The target is eukaryotic translation initiation factor 4C from Bilateria, a small protein that helps ribosomes begin protein synthesis.

Target sequence: MPKNKGKGGKNRRRGKNENESEKRELVFKEDGQEYAQVIKMLGNGRLEAMCFDGTKRLCHIRGKLRKKVWINTSDIILVGLRDYQDNKADVILKYNADEARSLKAYGELPEHDETVTLGDED

Starting design, a 79-residue minibinder: DPLVREYRRMLRRYAIIISRFTGHVEAAEAAGDEEAAEFNALMLRFHQLKARITARMLRRQLRRLRALENGLPPEAADQ

Predicted complex (target, then binder):
Amino acid sequence: MPKNKGKGGKNRRRGKNENESEKRELVFKEDGQEYAQVIKMLGNGRLEAMCFDGTKRLCHIRGKLRKKVWINTSDIILVGLRDYQDNKADVILKYNADEARSLKAYGELPEHDETVTLGDED
Amino acid sequence: DPLVREYRRMLRRYAIIISRFTGHVEAAEAAGDEEAAEFNALMLRFHQLKARITARMLRRQLRRLRALENGLPPEAADQ
Repeated sequence: MPKNKGKGGKNRRRGKNENESEKRELVFKEDGQEYAQVIKMLGNGRLEAMCFDGTKRLCHIRGKLRKKVWINTSDIILVGLRDYQDNKADVILKYNADEARSLKAYGELPEHDETVTLGDED
Repeated sequence: DPLVREYRRMLRRYAIIISRFTGHVEAAEAAGDEEAAEFNALMLRFHQLKARITARMLRRQLRRLRALENGLPPEAADQ
């Protein structure tokens, strides 16, 4: 049963404070972007990540994004690659658990136990 | 053939990525970093699978092109 909209006293309830919380659309990587896993936080809005193309990159987090989300070691992120600095990237977004599961279902991320390649060799 | 060229390009890129993650697995194992070794091994297997699928698609496309070149109908796995 949905909660009432327009409840003015948000201080009485701490959690999702909007009755119309909606799931954002899943963002797939595009040309010039790559998925990555955070290796470590470096401070000053920077982190090191292992990108899925096998390149470790120094990634910059915009101040706005840093204030909105907590990015931790092991999180899955989307980064924008730079044309002339292949060892650097810019963080576009952090995927939550639901989004990571969806990406796995689409084949964009590996499944933890996707080792079954049953005996068909060509 | 543009599709054959595309599959070959993909396979070359997968080979590079596989080489990178193979090195990352070795480095993580040498450092005793089990978490990194597990992640990099997962990435390695992921791309090996992608490469295997792409190679199969390339072989299928090459069979189709050979059949057409010889005036034969394509096999059931082509179309």

Two binder helices face a site that includes the target's strand residues Gln37, Met50, Gly54 and Thr55, the turn at Phe52 and Asp53, and a loop from Gly107 onward. All structures and binding effects here come from computation, not experiment. Each variant is compared with the parent, the best design so far.

Q: The binder's Met57, in helix 2, has no steady target contact. What does swapping it to Leu do?

A: Computed binding goes up, and Leu57 is carried forward. It makes no steady contact either, and binder Arg59 stops resting against target Asp122. The contacts do not explain the gain.

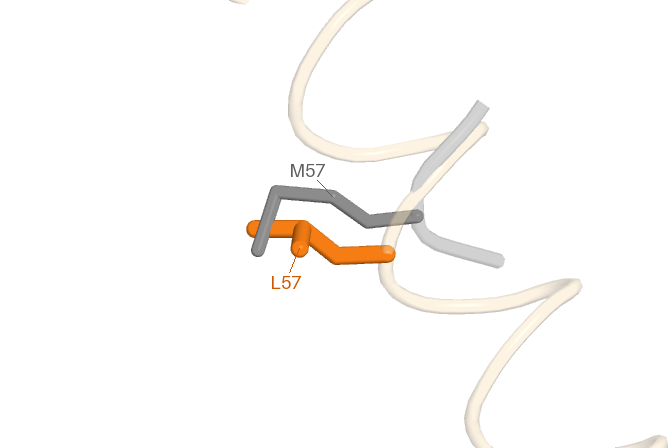
Met57 to Leu, with no target residue near enough to draw; close-ups show the old side chain gray, the new one orange and target residues blue. These views use one predicted model apiece and draw its polar contacts as dashes; a bond that most other predictions lack is treated as absent in the text.

Q: What about Arg20 to Pro, Phe39 to Glu and Leu42 to Arg together? In helix 1, Arg20 hydrogen-bonds to the target's Asp53 backbone and Thr55, and lies against Gly54. In helix 2, Phe39 touches target Gln37 and Met50, and Leu42 touches Pro110 and His112.

A: Computed binding falls sharply, and the binder can no longer be placed reliably. Proline may distort the helix, and the new charges replace nonpolar contacts, but the effects cannot be separated.

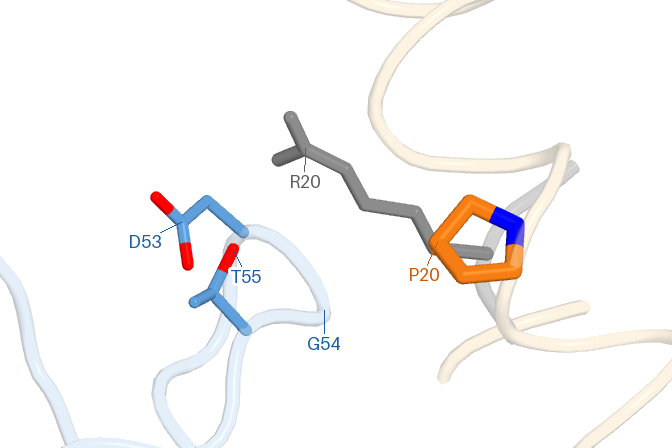
Arg20 to Pro, overlaid on the parent's pose, beside target Asp53, Gly54 and Thr55.

Q: What if the only swap is Arg20 to Glu, at that contact with target Asp53, Gly54 and Thr55?

A: Again computed binding drops steeply, leaving no trustworthy pose. Glutamate cannot donate arginine's hydrogen bonds, and its negative charge probably repels Asp53.

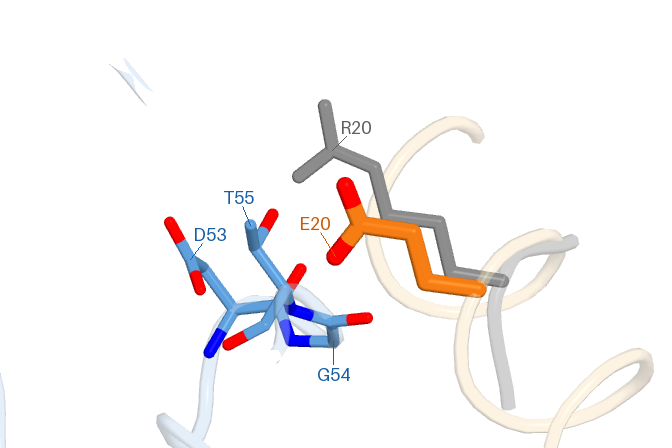
Arg20 to Glu, overlaid on the parent's pose, near target Asp53, Gly54 and Thr55.

Q: How do Ile17 to Ala, Phe21 to Met and Phe46 to Tyr fare together? In helix 1, Ile17 touches target Asp53, and Phe21 covers Met50, Phe52 and Gly54. In helix 2, Phe46 lies along target Gly107 through Pro110.

A: Computed binding goes far down, and the pose becomes uncertain. Lost packing in helix 1 is plausible, though no single swap can be blamed.

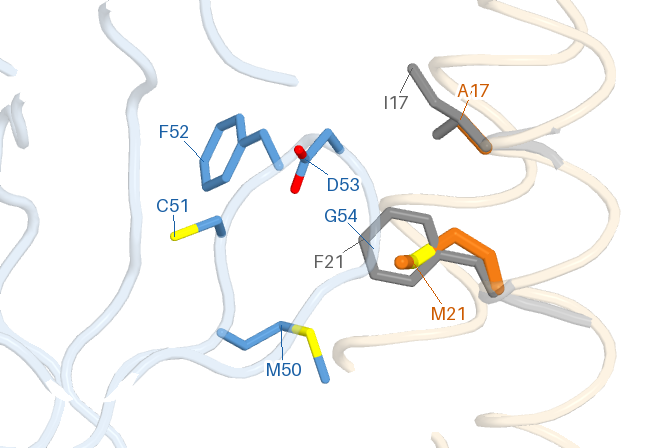
Phe21 to Met and Ile17 to Ala, overlaid on the parent's pose, with target Met50 through Gly54.

Q: And Phe46 to Tyr alone, against target Gly107 through Pro110?

A: Computed binding stays about level, so the parent is kept. Tyr46 still meets Leu109 and Pro110, and hydrogen-bonds to the backbone of Gly107 and Glu108. Those bonds may only repay the cost of taking its hydroxyl out of water.

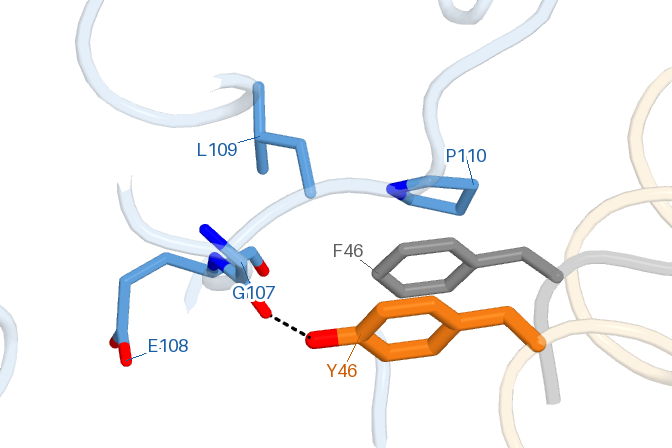
Phe46 to Tyr beside target Gly107, Glu108, Leu109 and Pro110.

Q: Suppose Phe46 to Tyr, at that same loop, joins Ile17 to Tyr and Met43 to Leu? Ile17 touches target Asp53, and Met43, in helix 2, touches Phe52 and Pro110.

A: The result is a large fall in computed binding, with no dependable placement. Since Tyr46 alone is tolerated, suspicion falls on bulky Tyr17, branched Leu43 or the combination.

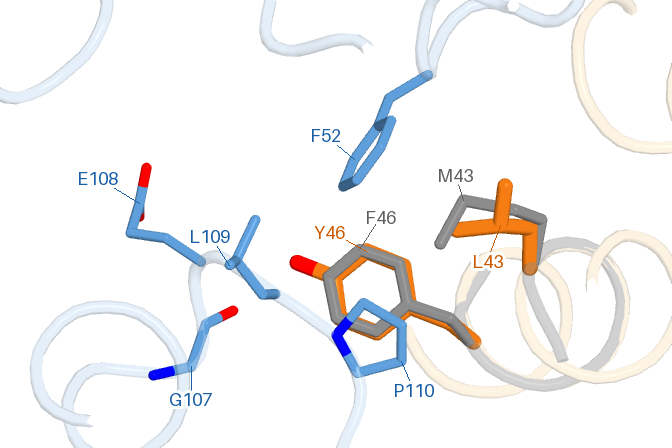
Phe46 to Tyr and Met43 to Leu, overlaid on the parent's pose, with target Phe52 and Gly107 through Pro110.

Q: Leu49, in helix 2, has no steady target contact. What follows from Leu49 to Arg?

A: Computed binding rises, and this variant becomes the parent. Arg49 reaches target Leu118. Its length probably allows the contact, and its charge may suit this acidic stretch, although no salt bridge appears.

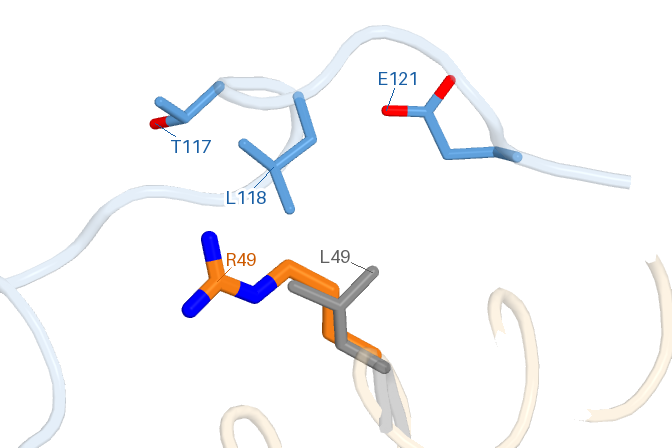
Leu49 to Arg with target Thr117, Leu118 and Glu121.

Q: Phe39 rests against target Gln37 and Met50. What does Phe39 to Tyr do?

A: Down goes computed binding, by a wide margin. Tyr39 touches the same residues, so the contacts offer no explanation. The hydroxyl may be crowded or lack a partner.

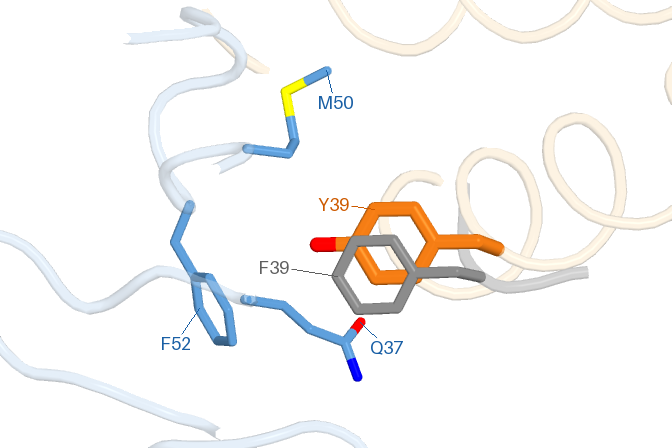
Phe39 to Tyr near target Gln37, Met50 and Phe52.

Q: What about Leu42 to Glu, His47 to Phe and Arg59 to Gln, all in helix 2? Leu42 touches target Pro110 and His112, His47 hydrogen-bonds to the Phe52 backbone, and Arg59 now has no steady partner.

A: Computed binding drops heavily. Glu42 keeps Pro110 but loses His112, Phe47 touches Phe52 without the hydrogen bond, and Gln59 stays unengaged. The missing bond or added negative charge near an acidic loop could be responsible.

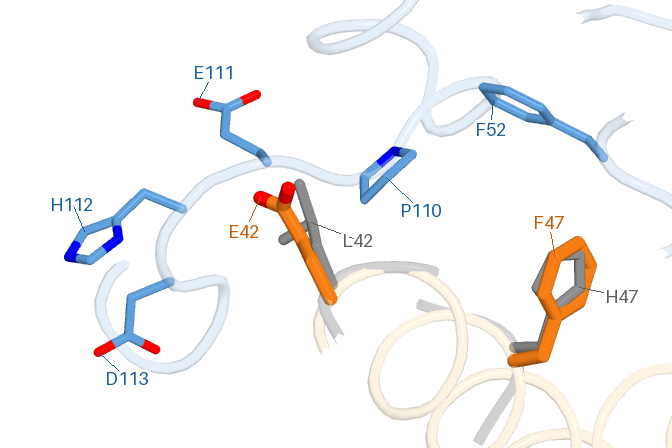
Leu42 to Glu and His47 to Phe, with target Phe52 and Pro110 through Asp113.

Q: How does Phe39 to Ile fare against target Gln37 and Met50?

A: It lowers computed binding. Ile39 only grazes Gln37 and loses Met50, while binder Arg13 loses its salt bridge to target Asp53. A shorter, branched side chain probably cannot fill the ring's space.

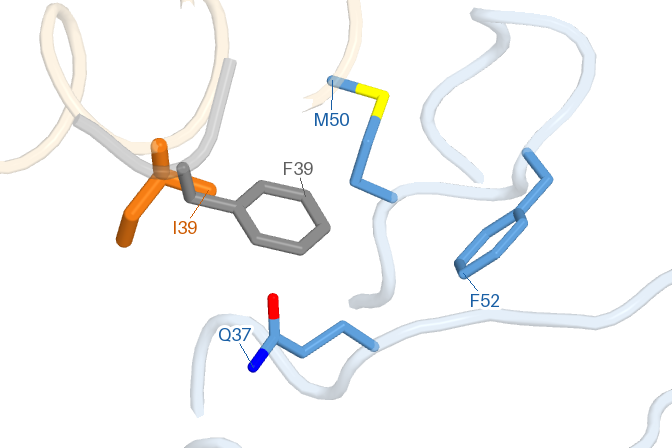
Phe39 to Ile near target Gln37, Met50 and Phe52.

Q: What happens with Phe46 to Ser, where the ring lines target Gly107 through Pro110?

A: Computed binding plunges, and no reliable pose remains. Tyrosine is tolerated here and serine is not, suggesting that the ring's broad surface matters more than a hydroxyl.

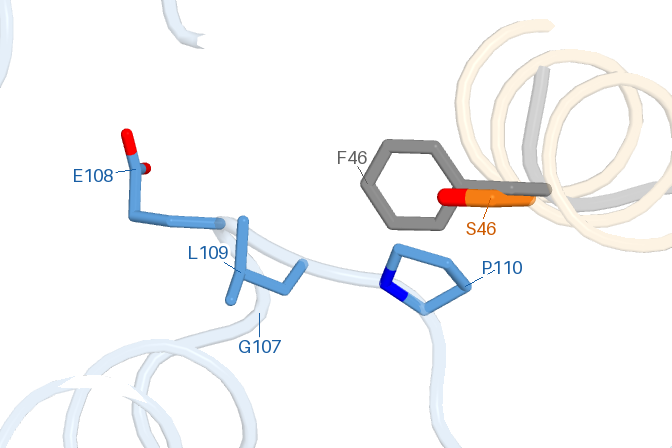
Phe46 to Ser, overlaid on the parent's pose, with target Gly107 through Pro110.

Q: His24, in helix 1, touches target Met50 and Gly54 and hydrogen-bonds to the Gly54 backbone. What does His24 to Gln do?

A: A large loss of computed binding follows. Gln24 merely brushes those residues, and the binder shifts. Its Arg20 gains a salt bridge to target Asp53, and Phe21 trades Met50 for Asp53, while Phe39 loses Gln37. Histidine's rigid ring probably combines packing and hydrogen bonding in a way flexible glutamine cannot.

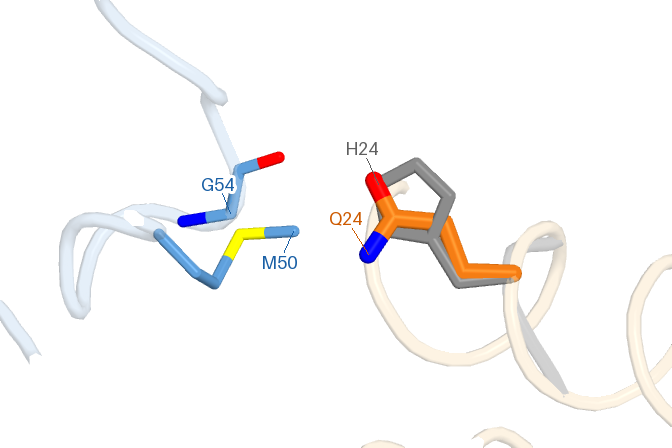
His24 to Gln beside target Met50 and Gly54, with the parent overlaid on the variant's pose.

Q: What about Arg20 to Ile, Phe46 to Met and Lys50 to Tyr? Arg20 engages target Asp53 through Thr55, Phe46 lines Gly107 through Pro110, and Lys50, in helix 2, hydrogen-bonds to the Gly107 backbone.

A: Computed binding goes far down, with the binder's position unresolved. Both parts of the site are disturbed at once, so each swap's share is unknown.

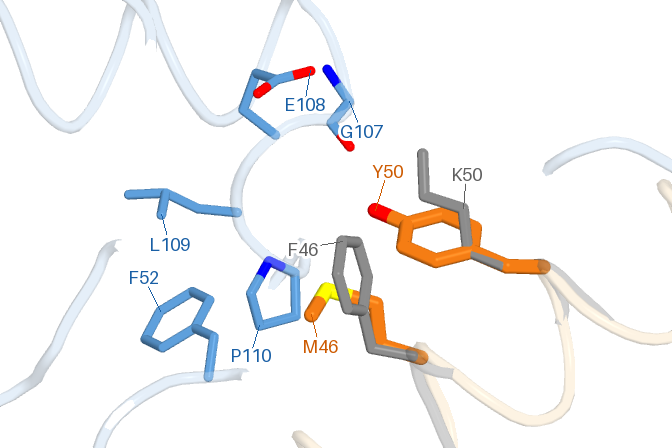
Phe46 to Met and Lys50 to Tyr, overlaid on the parent's pose, with target Phe52 and Gly107 through Pro110.

Q: What comes of Gln61 to Arg and Leu68 to Ala in helix 2, plus Pro73 to Gly in a loop? None of the old residues steadily touches the target.

A: Computed binding goes up, and all three swaps are carried forward. The new residues make no steady contacts either, leaving the gain unexplained and impossible to credit to one swap.

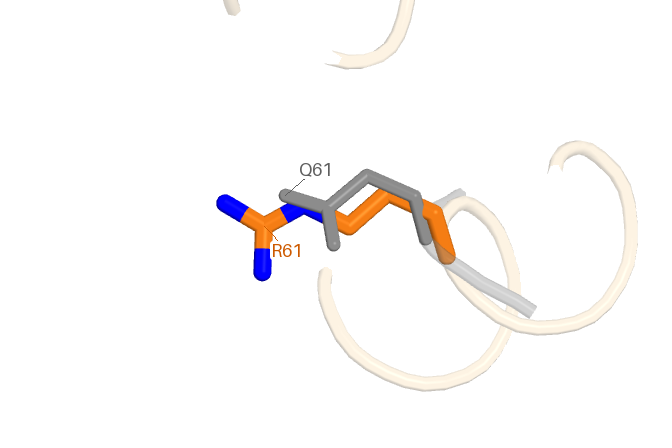
Gln61 to Arg, with no target residue near enough to draw.

Q: Phe21 covers target Met50, Phe52 and Gly54. What does Phe21 to Tyr do?

A: Computed binding declines. Tyr21 hydrogen-bonds to the Cys51 and Phe52 backbone and still touches Phe52 and Gly54, but loses Met50. Binder Arg20 gains a salt bridge to target Asp53. The polar gains apparently fail to offset the altered packing.

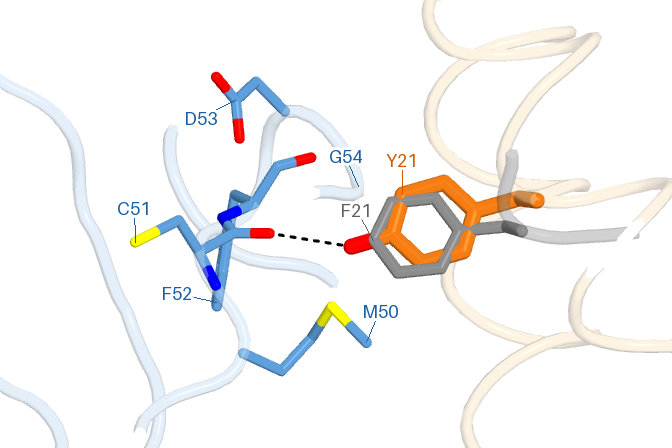
Phe21 to Tyr with target Met50 through Gly54.

Q: Ile17 leans on target Asp53. How does Ile17 to Met fare?

A: It sends computed binding steeply down. Met17 still touches Asp53, so the contacts leave this unexplained. Isoleucine's compact, branched shape may matter.

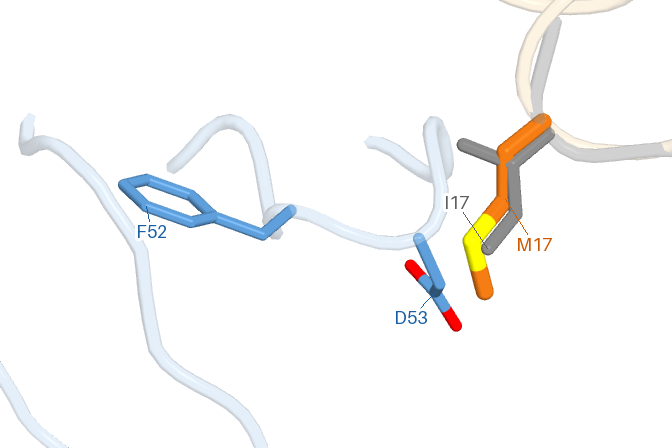
Ile17 to Met beside target Phe52 and Asp53.

Q: Leu3, in helix 1, has no steady target contact. What about Leu3 to Gln?

A: Computed binding is essentially unchanged, and the parent stays. Gln3 also makes no steady contact, consistent with a position outside the interface.

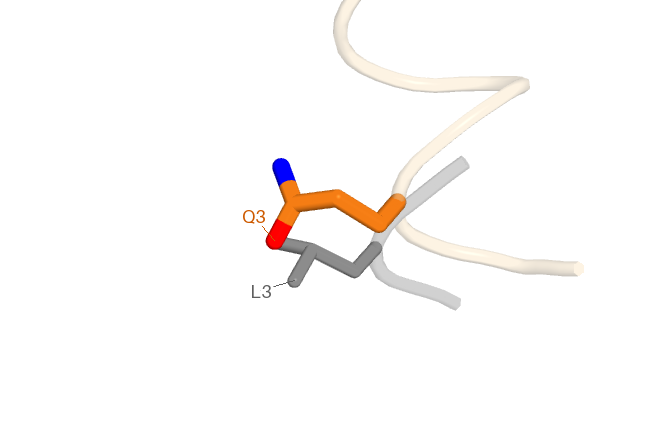
Leu3 to Gln, with no target residue near enough to draw.

The best design carries Leu49 to Arg, Met57 to Leu, Gln61 to Arg, Leu68 to Ala and Pro73 to Gly. Its computed binding is far above the start's, and its interface is confidently predicted.

Final sequence: DPLVREYRRMLRRYAIIISRFTGHVEAAEAAGDEEAAEFNALMLRFHQRKARITARLLRRRLRRLRAAENGLGPEAADQ

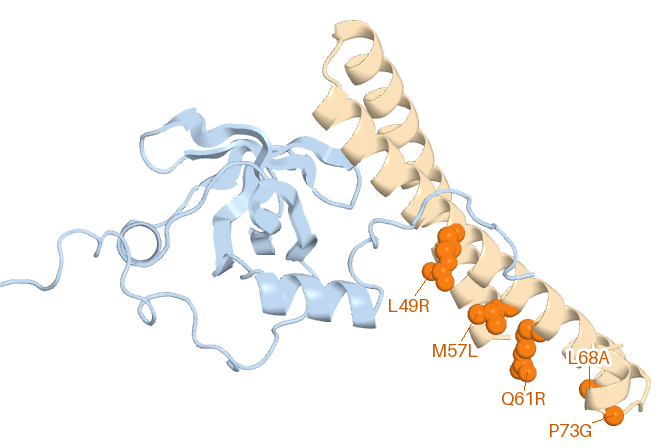
The final complex, with the target pale blue, the binder pale orange and side chains that differ from the start as orange spheres.

Around the target's Met50 through Thr55, the predictions favor keeping the binder's branched Ile17, hydrogen-bonding Arg20 and His24, and plain aromatic rings at Phe21 and Phe39. Against target Gly107 through Pro110, they favor a ring at binder position 46, either Phe or Tyr. The binder's Leu42 and Met43 add nonpolar packing, and His47 and Lys50 bond to target backbone, though these are never swapped singly.

Toward the target's acidic tail, the predictions favor arginine at binder position 49, although its Leu118 contact is not evident in the final model. There, binder Arg45 and Arg56 hydrogen-bond to the backbone of target Glu114 and Glu121, respectively.

The swaps to avoid, by these predictions, are a negative charge at binder position 20, a hydroxyl on ring 21 or 39, loss of the ring at 24, 39 or 46, and methionine at 17. The computed gains all come from positions that had no steady target contact, with the central side chains left intact.